Substitutions in a minibinder for a Brassicaceae protein

The target is a reverse transcriptase zinc-binding domain-containing protein from Brassicaceae.

Target sequence: MWTANYDRLPTRARLAAWGMAISPLCPFCSNYEESRDHLFLGCEYSKEVWGGVFARCHPPSHTFTNWAELLSWIRGAPPKLILLRKLATQSTVYHLWKQRNNLIHNQTSVPAATVFHAIDKEIRNIISTRRHRKHFDKLMILWLR

Starting binder: NKVKKLKAKYKKEAKKIKKKAREEGNEDADEELFQAFMDFMEKAAANGGGSDEDHDLMKEAWLEVLED

Folding the sequences together gives this model.
Amino acid sequence: MWTANYDRLPTRARLAAWGMAISPLCPFCSNYEESRDHLFLGCEYSKEVWGGVFARCHPPSHTFTNWAELLSWIRGAPPKLILLRKLATQSTVYHLWKQRNNLIHNQTSVPAATVFHAIDKEIRNIISTRRHRKHFDKLMILWLR
Amino acid sequence: NKVKKLKAKYKKEAKKIKKKAREEGNEDADEELFQAFMDFMEKAAANGGGSDEDHDLMKEAWLEVLED
Repeated sequence: MWTANYDRLPTRARLAAWGMAISPLCPFCSNYEESRDHLFLGCEYSKEVWGGVFARCHPPSHTFTNWAELLSWIRGAPPKLILLRKLATQSTVYHLWKQRNNLIHNQTSVPAATVFHAIDKEIRNIISTRRHRKHFDKLMILWLR
Repeated sequence: NKVKKLKAKYKKEAKKIKKKAREEGNEDADEELFQAFMDFMEKAAANGGGSDEDHDLMKEAWLEVLED
């Protein structure tokens, strides 16, 4: 069985550990190493984006610092909210990684609010186009409250 | 084209992860599924996945995996 051994995200901390001559620091804040947990959850920029997302998905009682806590939050939702938390999480991770790459490769910086607006637009579009599907008909009410 | 090929590969991998999780329980499945999606996302970006069509393909793929 052929398994590609590239299923791990190439963060700066990982690339630096492999001996590449690059800064291991997070491109958003430059205060901490860019690890998966920091880039997506610990960085103040990412926390600001998540703040908007969490407000739409019944926010957690305290902030997360690692993936296990995020995944537990998703799984701990009432059944009506699990799908929404999954949609929002995948959209947020996609847009944060896209923005991280945009900053590194194009030196283009945008406010966290701009990233949240892109996520909001994406989630509303997904829900709207699927309003007749099982479990999607009530998600817009939950997202827009 | 390259993003379509990557989509098929991602969906096949996600199916395998879900099948294994059903056989063993699903405590680790969400993390593995998330990692598979991030790998797909990274590779699509490396292959010029910036068009609206490529974005739609990636979104459809993860929605199908999510809804399955």

Every structure and every effect on binding described here comes from computation, not experiment.

1. Problem: Met38, in the binder's second helix, rests against the target's Leu9, Phe40 and Val93. What does Met38→Trp do? Solution: The variant is predicted to bind worse, and the starting design remains the running best. The model cannot place it reliably on the target, perhaps because a rigid double ring does not fit where flexible methionine does.

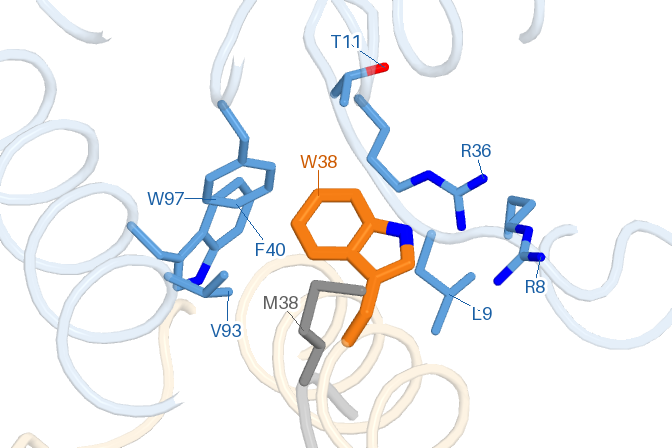
Met38→Trp near the target's Leu9, Phe40 and Val93, with the old side chain gray, the new one orange and target residues blue. Dashes in these pictures mark polar contacts in a single prediction; the text follows the consensus of the predictions, so the two can differ.

2. Problem: Trp62, in the binder's third helix, touches the target's Leu87, Gln90 and Ser91. How does Trp62→Met fare? Solution: It is far superior by the score and becomes the running best. Met62 keeps only Gln90, and the binder loses its His55 hydrogen bond to Tyr94 and its Leu66 contact with Leu83. However, its Asp28, Met38 and Met41 now reach the target's Tyr6, Arg36 and Val93, respectively. A slimmer side chain may let the second helix settle more closely.

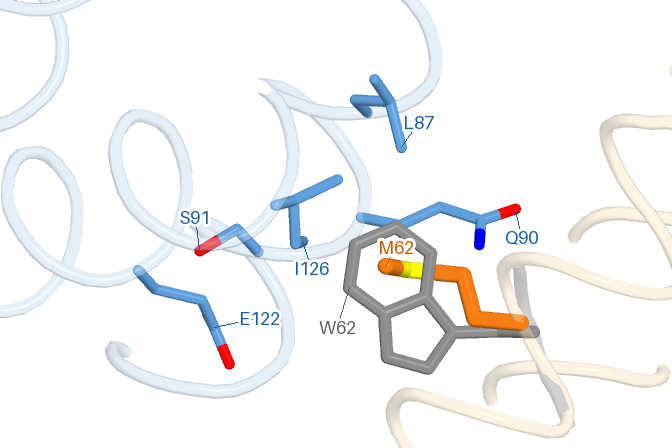
Trp62→Met beside the target's Leu87, Gln90 and Ser91.

3. Problem: Ala45, in the binder's second helix, just grazes the target's Asn101. What follows from Ala45→Gly? Solution: By the model, this variant is less likely to bind. Gly45 makes no lasting contact, and while the binder's Phe37 gains Val93, its Asp28 leaves the target's Tyr6. Glycine's flexibility may weaken the helix.

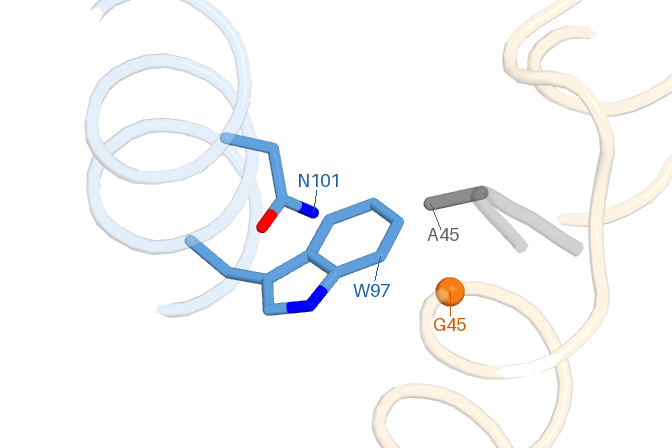
Ala45→Gly near the target's Trp97 and Asn101.

4. Problem: Leu66, in the binder's third helix, lies against the target's Lys86, Leu87 and Gln90. What is the effect of Leu66→Ala? Solution: Predicted binding is far worse. Ala66 holds only Leu87, although the binder's Met62 picks up Ser91. A methyl group is probably too short to cover the surface that leucine buries.

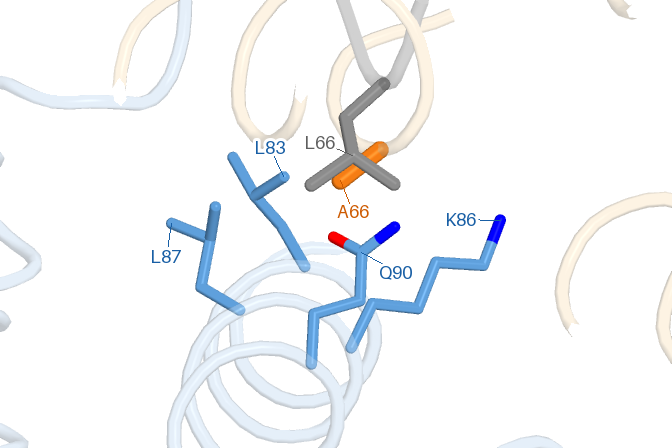
Leu66→Ala facing the target's Lys86, Leu87 and Gln90.

5. Problem: Gly50 sits in a binder loop and has no persistent contact with the target. How does Gly50→Asp compare with the running best? Solution: It is inferior by the score. Asp50 also stays clear of the target, and the binder's Phe34 gains Ile74. These contacts do not explain the decline, though the loop may need a backbone shape that glycine adopts more easily.

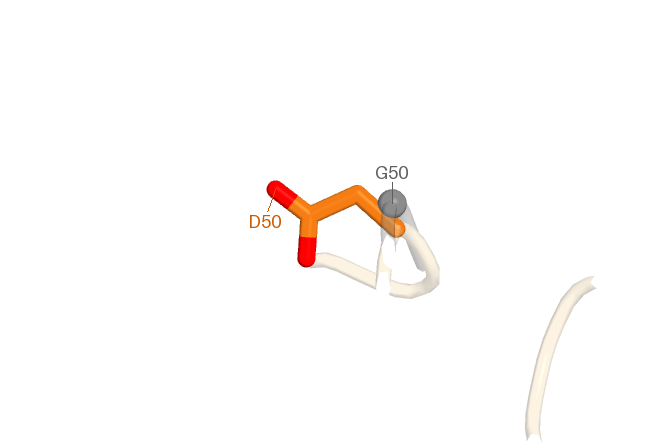
Gly50→Asp, with no target residue near enough to be drawn.

6. Problem: In the running best, the binder's Met38 touches the target's Arg36, Trp67 and Val93. What happens with Met38→Phe? Solution: The design is predicted to bind worse. Phe38 keeps those partners and adds Phe40, but the binder shifts. Its His55 gains a hydrogen bond to the target's Tyr94, while its Asp28 and Glu31 leave Tyr6 and its Asp30 loses a salt bridge to Arg75. As with tryptophan, a stiff ring seems to suit this site poorly.

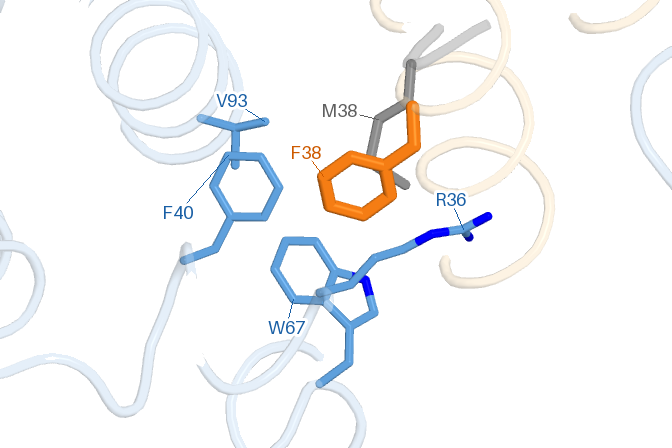
Met38→Phe among the target's Arg36, Phe40, Trp67 and Val93.

7. Problem: Glu31, in the binder's second helix, touches the target's Tyr6 and Leu71 and forms a salt bridge with Arg36. What does Glu31→Leu bring? Solution: The variant is far less likely to bind, by the model, which finds no dependable placement for it. Leucine could suit Leu71, but it cannot pair with arginine, so the missing charge is a plausible cause.

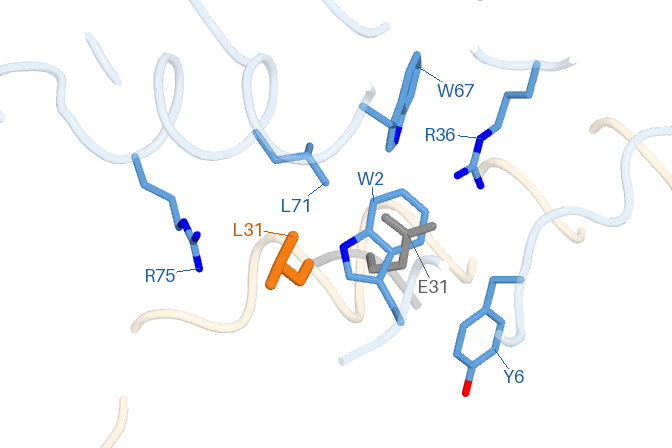
Glu31→Leu near the target's Tyr6, Arg36 and Leu71.

8. Problem: Phe34, in the binder's second helix, nestles among the target's Trp67, Leu71, Thr89, Gln90 and Val93. How does Phe34→Leu turn out? Solution: It is predicted to bind better and joins Met62 in the new running best. Leu34 retains Trp67, Thr89 and Gln90. The binder's Phe37 gains the target's Tyr94, while its Leu66 lets go of Gln90. Leucine stays hydrophobic with less bulk, which may let its neighbors fit better.

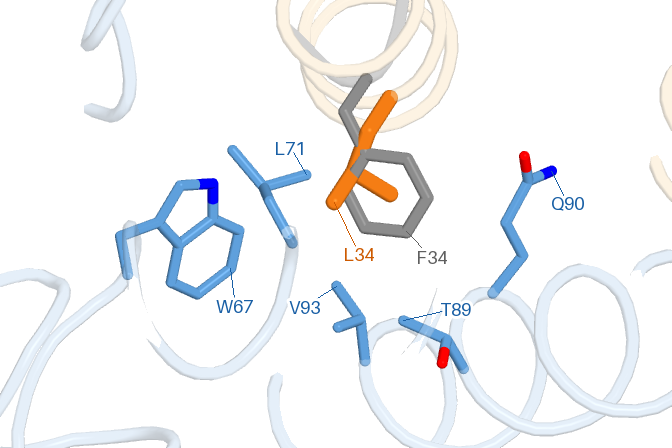
Phe34→Leu beside the target's Trp67, Leu71, Thr89, Gln90 and Val93.

9. Problem: Lys43, in the binder's second helix, makes no sustained contact with the target. What comes of Lys43→Ala? Solution: The result is inferior by the score. Ala43 makes no contact either, yet the binder moves. Its His55 and Leu66 reach the target's Lys98 and Leu83, while its Asp28 and Glu31 lose Tyr6. Why this substitution moves the binder is unclear.

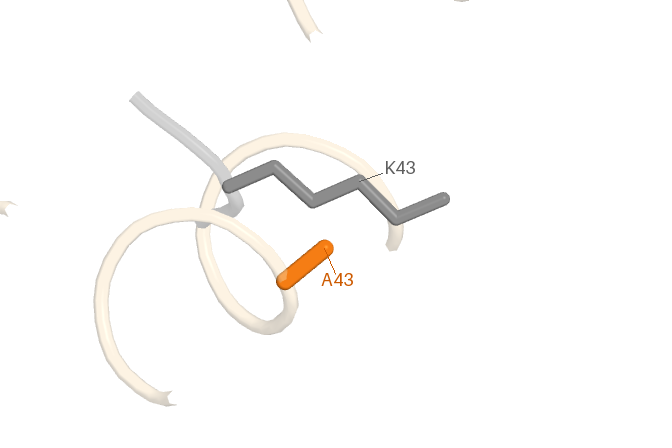
Lys43→Ala, with no target residue within drawing range.

10. Problem: Glu42, in the binder's second helix, lies against the target's Leu9, Pro10 and Trp97. What does Glu42→Trp do there? Solution: The model rates binding as less likely. The binder repositions, with Trp42 meeting the target's Glu34, Ser35, Arg36 and Leu39 instead. The binder's Glu31 gains a salt bridge to Arg75, but both it and Asp28 leave Tyr6. The large ring probably cannot fit the original site.

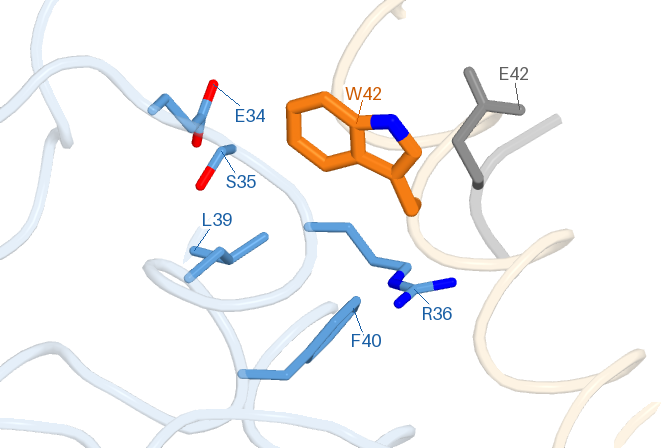
Glu42→Trp near the target's Glu34, Ser35, Arg36 and Leu39, with the old binder overlaid on the new pose.

11. Problem: With Leu34 in place, the binder's Leu66 touches the target's Lys86 and Leu87. How does Leu66→Ala fare in this setting? Solution: It is predicted to bind worse. Ala66 again keeps only Leu87, while the binder's Leu34 loses Gln90 and its Glu67 loses a salt bridge to Arg130. Leucine's reach seems to matter in both backgrounds.

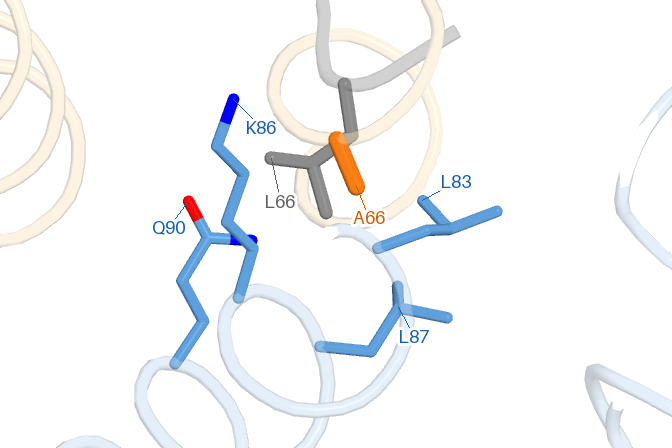
Leu66→Ala opposite the target's Leu83, Lys86 and Leu87.

12. Problem: Asp28, in the binder's second helix, leans on the target's loop residue Tyr6 and hydrogen-bonds to it. What follows from Asp28→Met? Solution: The variant is far inferior by the score, and its position on the target is uncertain. Methionine lacks aspartate's strong hydrogen-bond acceptors, which may be needed to hold this end of the helix in place.

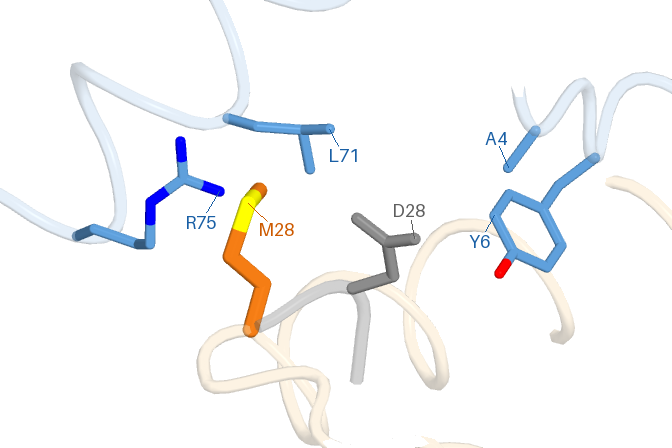
Asp28→Met near the target's Ala4 and Tyr6, with the variant overlaid on the earlier design's pose.

13. Problem: The binder's Ala45 still only brushes the target's Asn101. What is the effect of Ala45→Gly on the current running best? Solution: Predicted binding is far worse. Gly45 has no stable partner, and the binder's Asp28 and Glu31 both lose the target's Tyr6. Since alanine contributes so little contact, its value probably lies in supporting the helix.

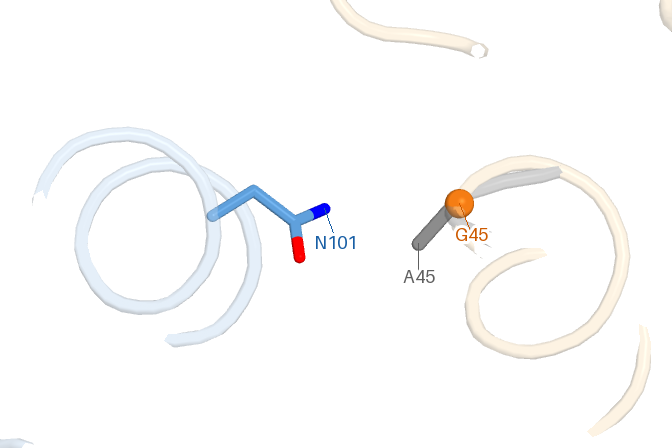
Ala45→Gly near the target's Asn101, with the old binder overlaid on the new pose.

14. Problem: Glu13, in the binder's first helix, has no consistent partner on the target. How does the charge reversal Glu13→Arg compare? Solution: By the model, it is less likely to bind. Arg13 finds no partner either, and the binder's Asp28 loses its hydrogen bond to Tyr6. Added positive charge may be unwelcome near an arginine-rich target surface, but the contacts show no direct cause.

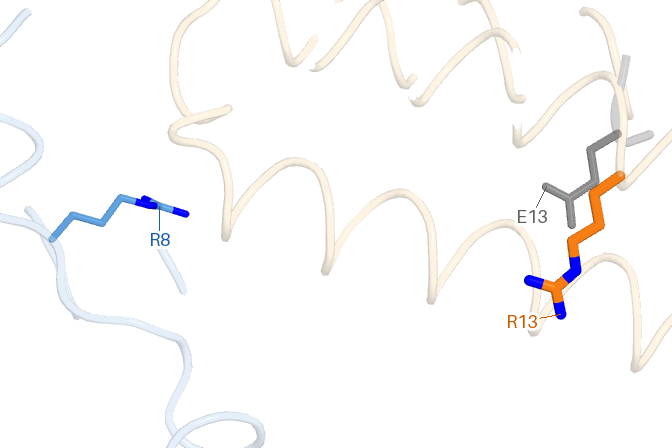
Glu13→Arg with the target's Arg8.

15. Problem: The binder's Leu66 rests on the target's Lys86 and Leu87. What happens with Leu66→Phe? Solution: This design is predicted to bind far worse. Phe66 keeps Lys86 but trades Leu87 for Gln90. The binder's His55 gains Lys98 and a hydrogen bond to Tyr94, while its Asp28 and Glu31 lose Tyr6. Taken with the alanine results, this suggests a site suited to leucine's size and shape.

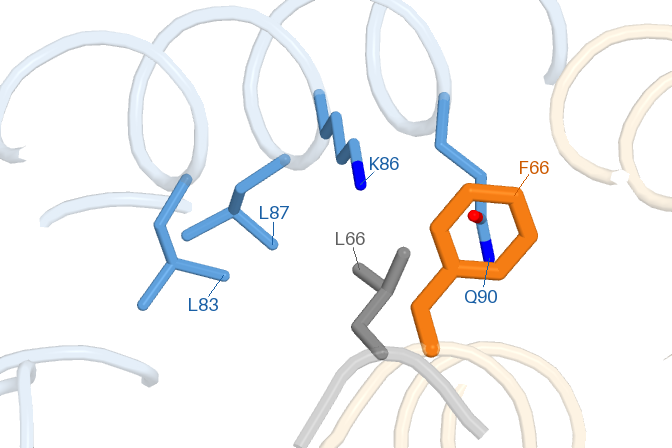
Leu66→Phe beside the target's Lys86, Leu87 and Gln90.

16. Problem: The binder's Asp28 offers the target's Tyr6 both close contact and a hydrogen bond. What does Asp28→Leu do? Solution: It is far inferior by the score, with no trustworthy arrangement of the complex. Leucine resembles aspartate in shape but is nonpolar, so this and the methionine result point to a need for the polar, charged group.

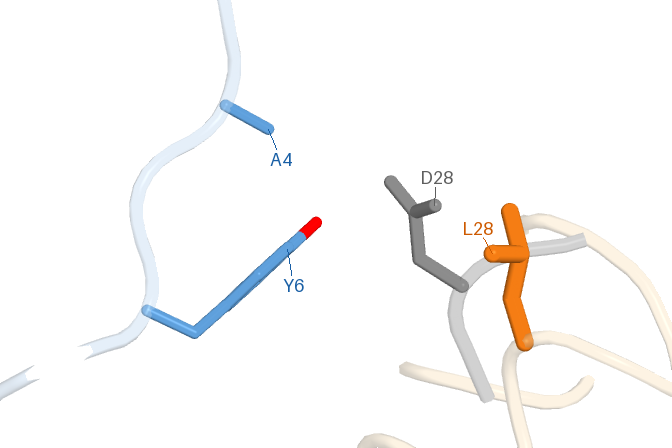
Asp28→Leu near the target's Ala4 and Tyr6, with the variant overlaid on the earlier design's pose.

17. Problem: Lys59, in the binder's third helix, lies along the target's Glu122 and Ile126. How does Lys59→Tyr turn out? Solution: The model finds it far less likely to bind. Tyr59 keeps those partners and hydrogen-bonds to Ser91, and the binder's His55 hydrogen-bonds to Tyr94. However, its Asp28 loses the target's Tyr6 and its Gln35 loses Asp7. Losing that loop, and the positive charge near Glu122, may outweigh the gains.

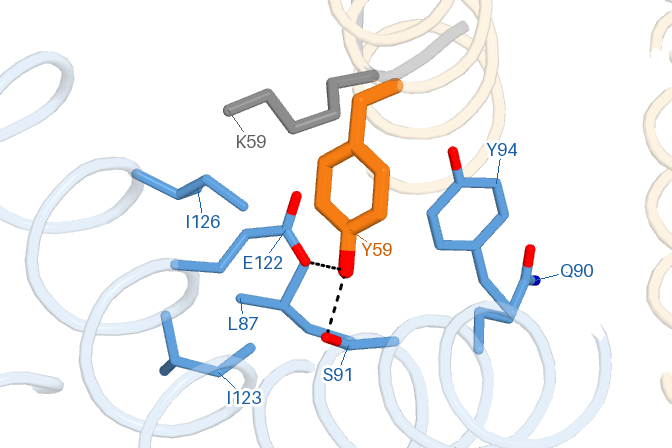
Lys59→Tyr among the target's Ser91, Glu122 and Ile126.

18. Problem: Glu32, in the binder's second helix, touches the target's Tyr6. What comes of Glu32→Tyr? Solution: The variant is predicted to bind far worse, and the model cannot settle on how it sits. The ring may crowd the target's loop, or the lost negative charge may matter.

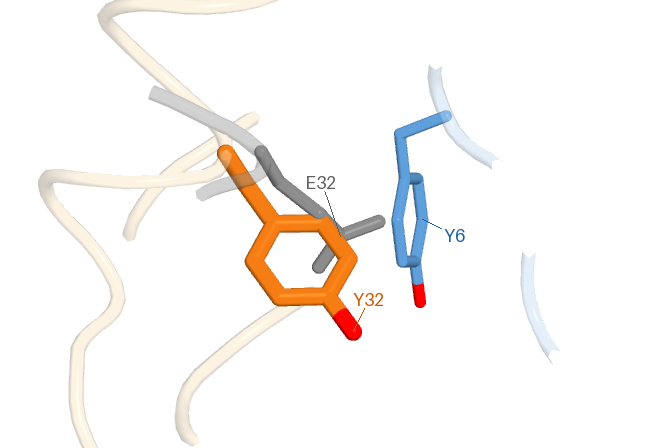
Glu32→Tyr beside the target's Tyr6, with the variant overlaid on the earlier design's pose.

The best design overall carries Trp62→Met and Phe34→Leu. It is far superior to the start by the score, and its interface is predicted with confidence.

Final binder: NKVKKLKAKYKKEAKKIKKKAREEGNEDADEELLQAFMDFMEKAAANGGGSDEDHDLMKEAMLEVLED

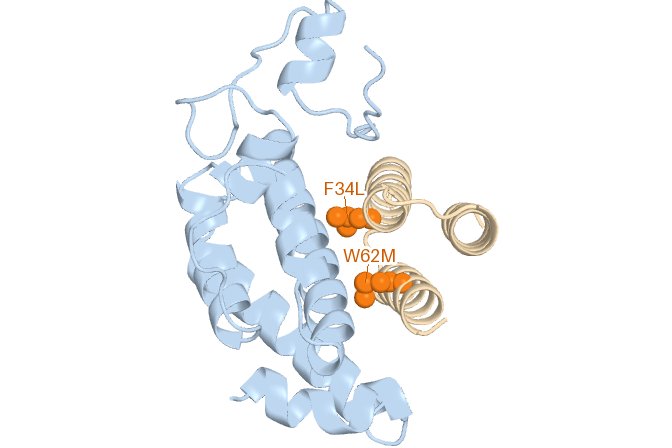
The whole final complex, with the target pale blue, the binder pale orange and the side chains that differ from the start as orange spheres.

The predictions favor a binder whose second and third helices present moderately sized hydrophobic side chains. The binder's Leu34 and Met38 meet the target's Trp67 and its neighbors, Met62 meets Gln90, and Leu66 covers Lys86 and Leu87. Aromatic rings fare worse at all these positions, and alanine appears too small at 66. The binder's Phe37, Met41, His55, Met58, Leu63 and Glu67 extend the modelled interface toward the target's Tyr94, Trp97, Ile126, Arg130 and Arg133, though no trial tests them.

Around the target's Tyr6, the predictions favor the binder's acidic Asp28, Glu31 and Glu32, and many lower-scoring variants lose contact with this tyrosine. They also favor keeping Glu42 and Lys59 over aromatic replacements, alanine over glycine at helical position 45, and Glu13, Lys43 and Gly50 despite their lack of steady contacts. Above all, they argue against adding bulk for local contacts at the expense of the binder's hold on the target's Tyr6 loop.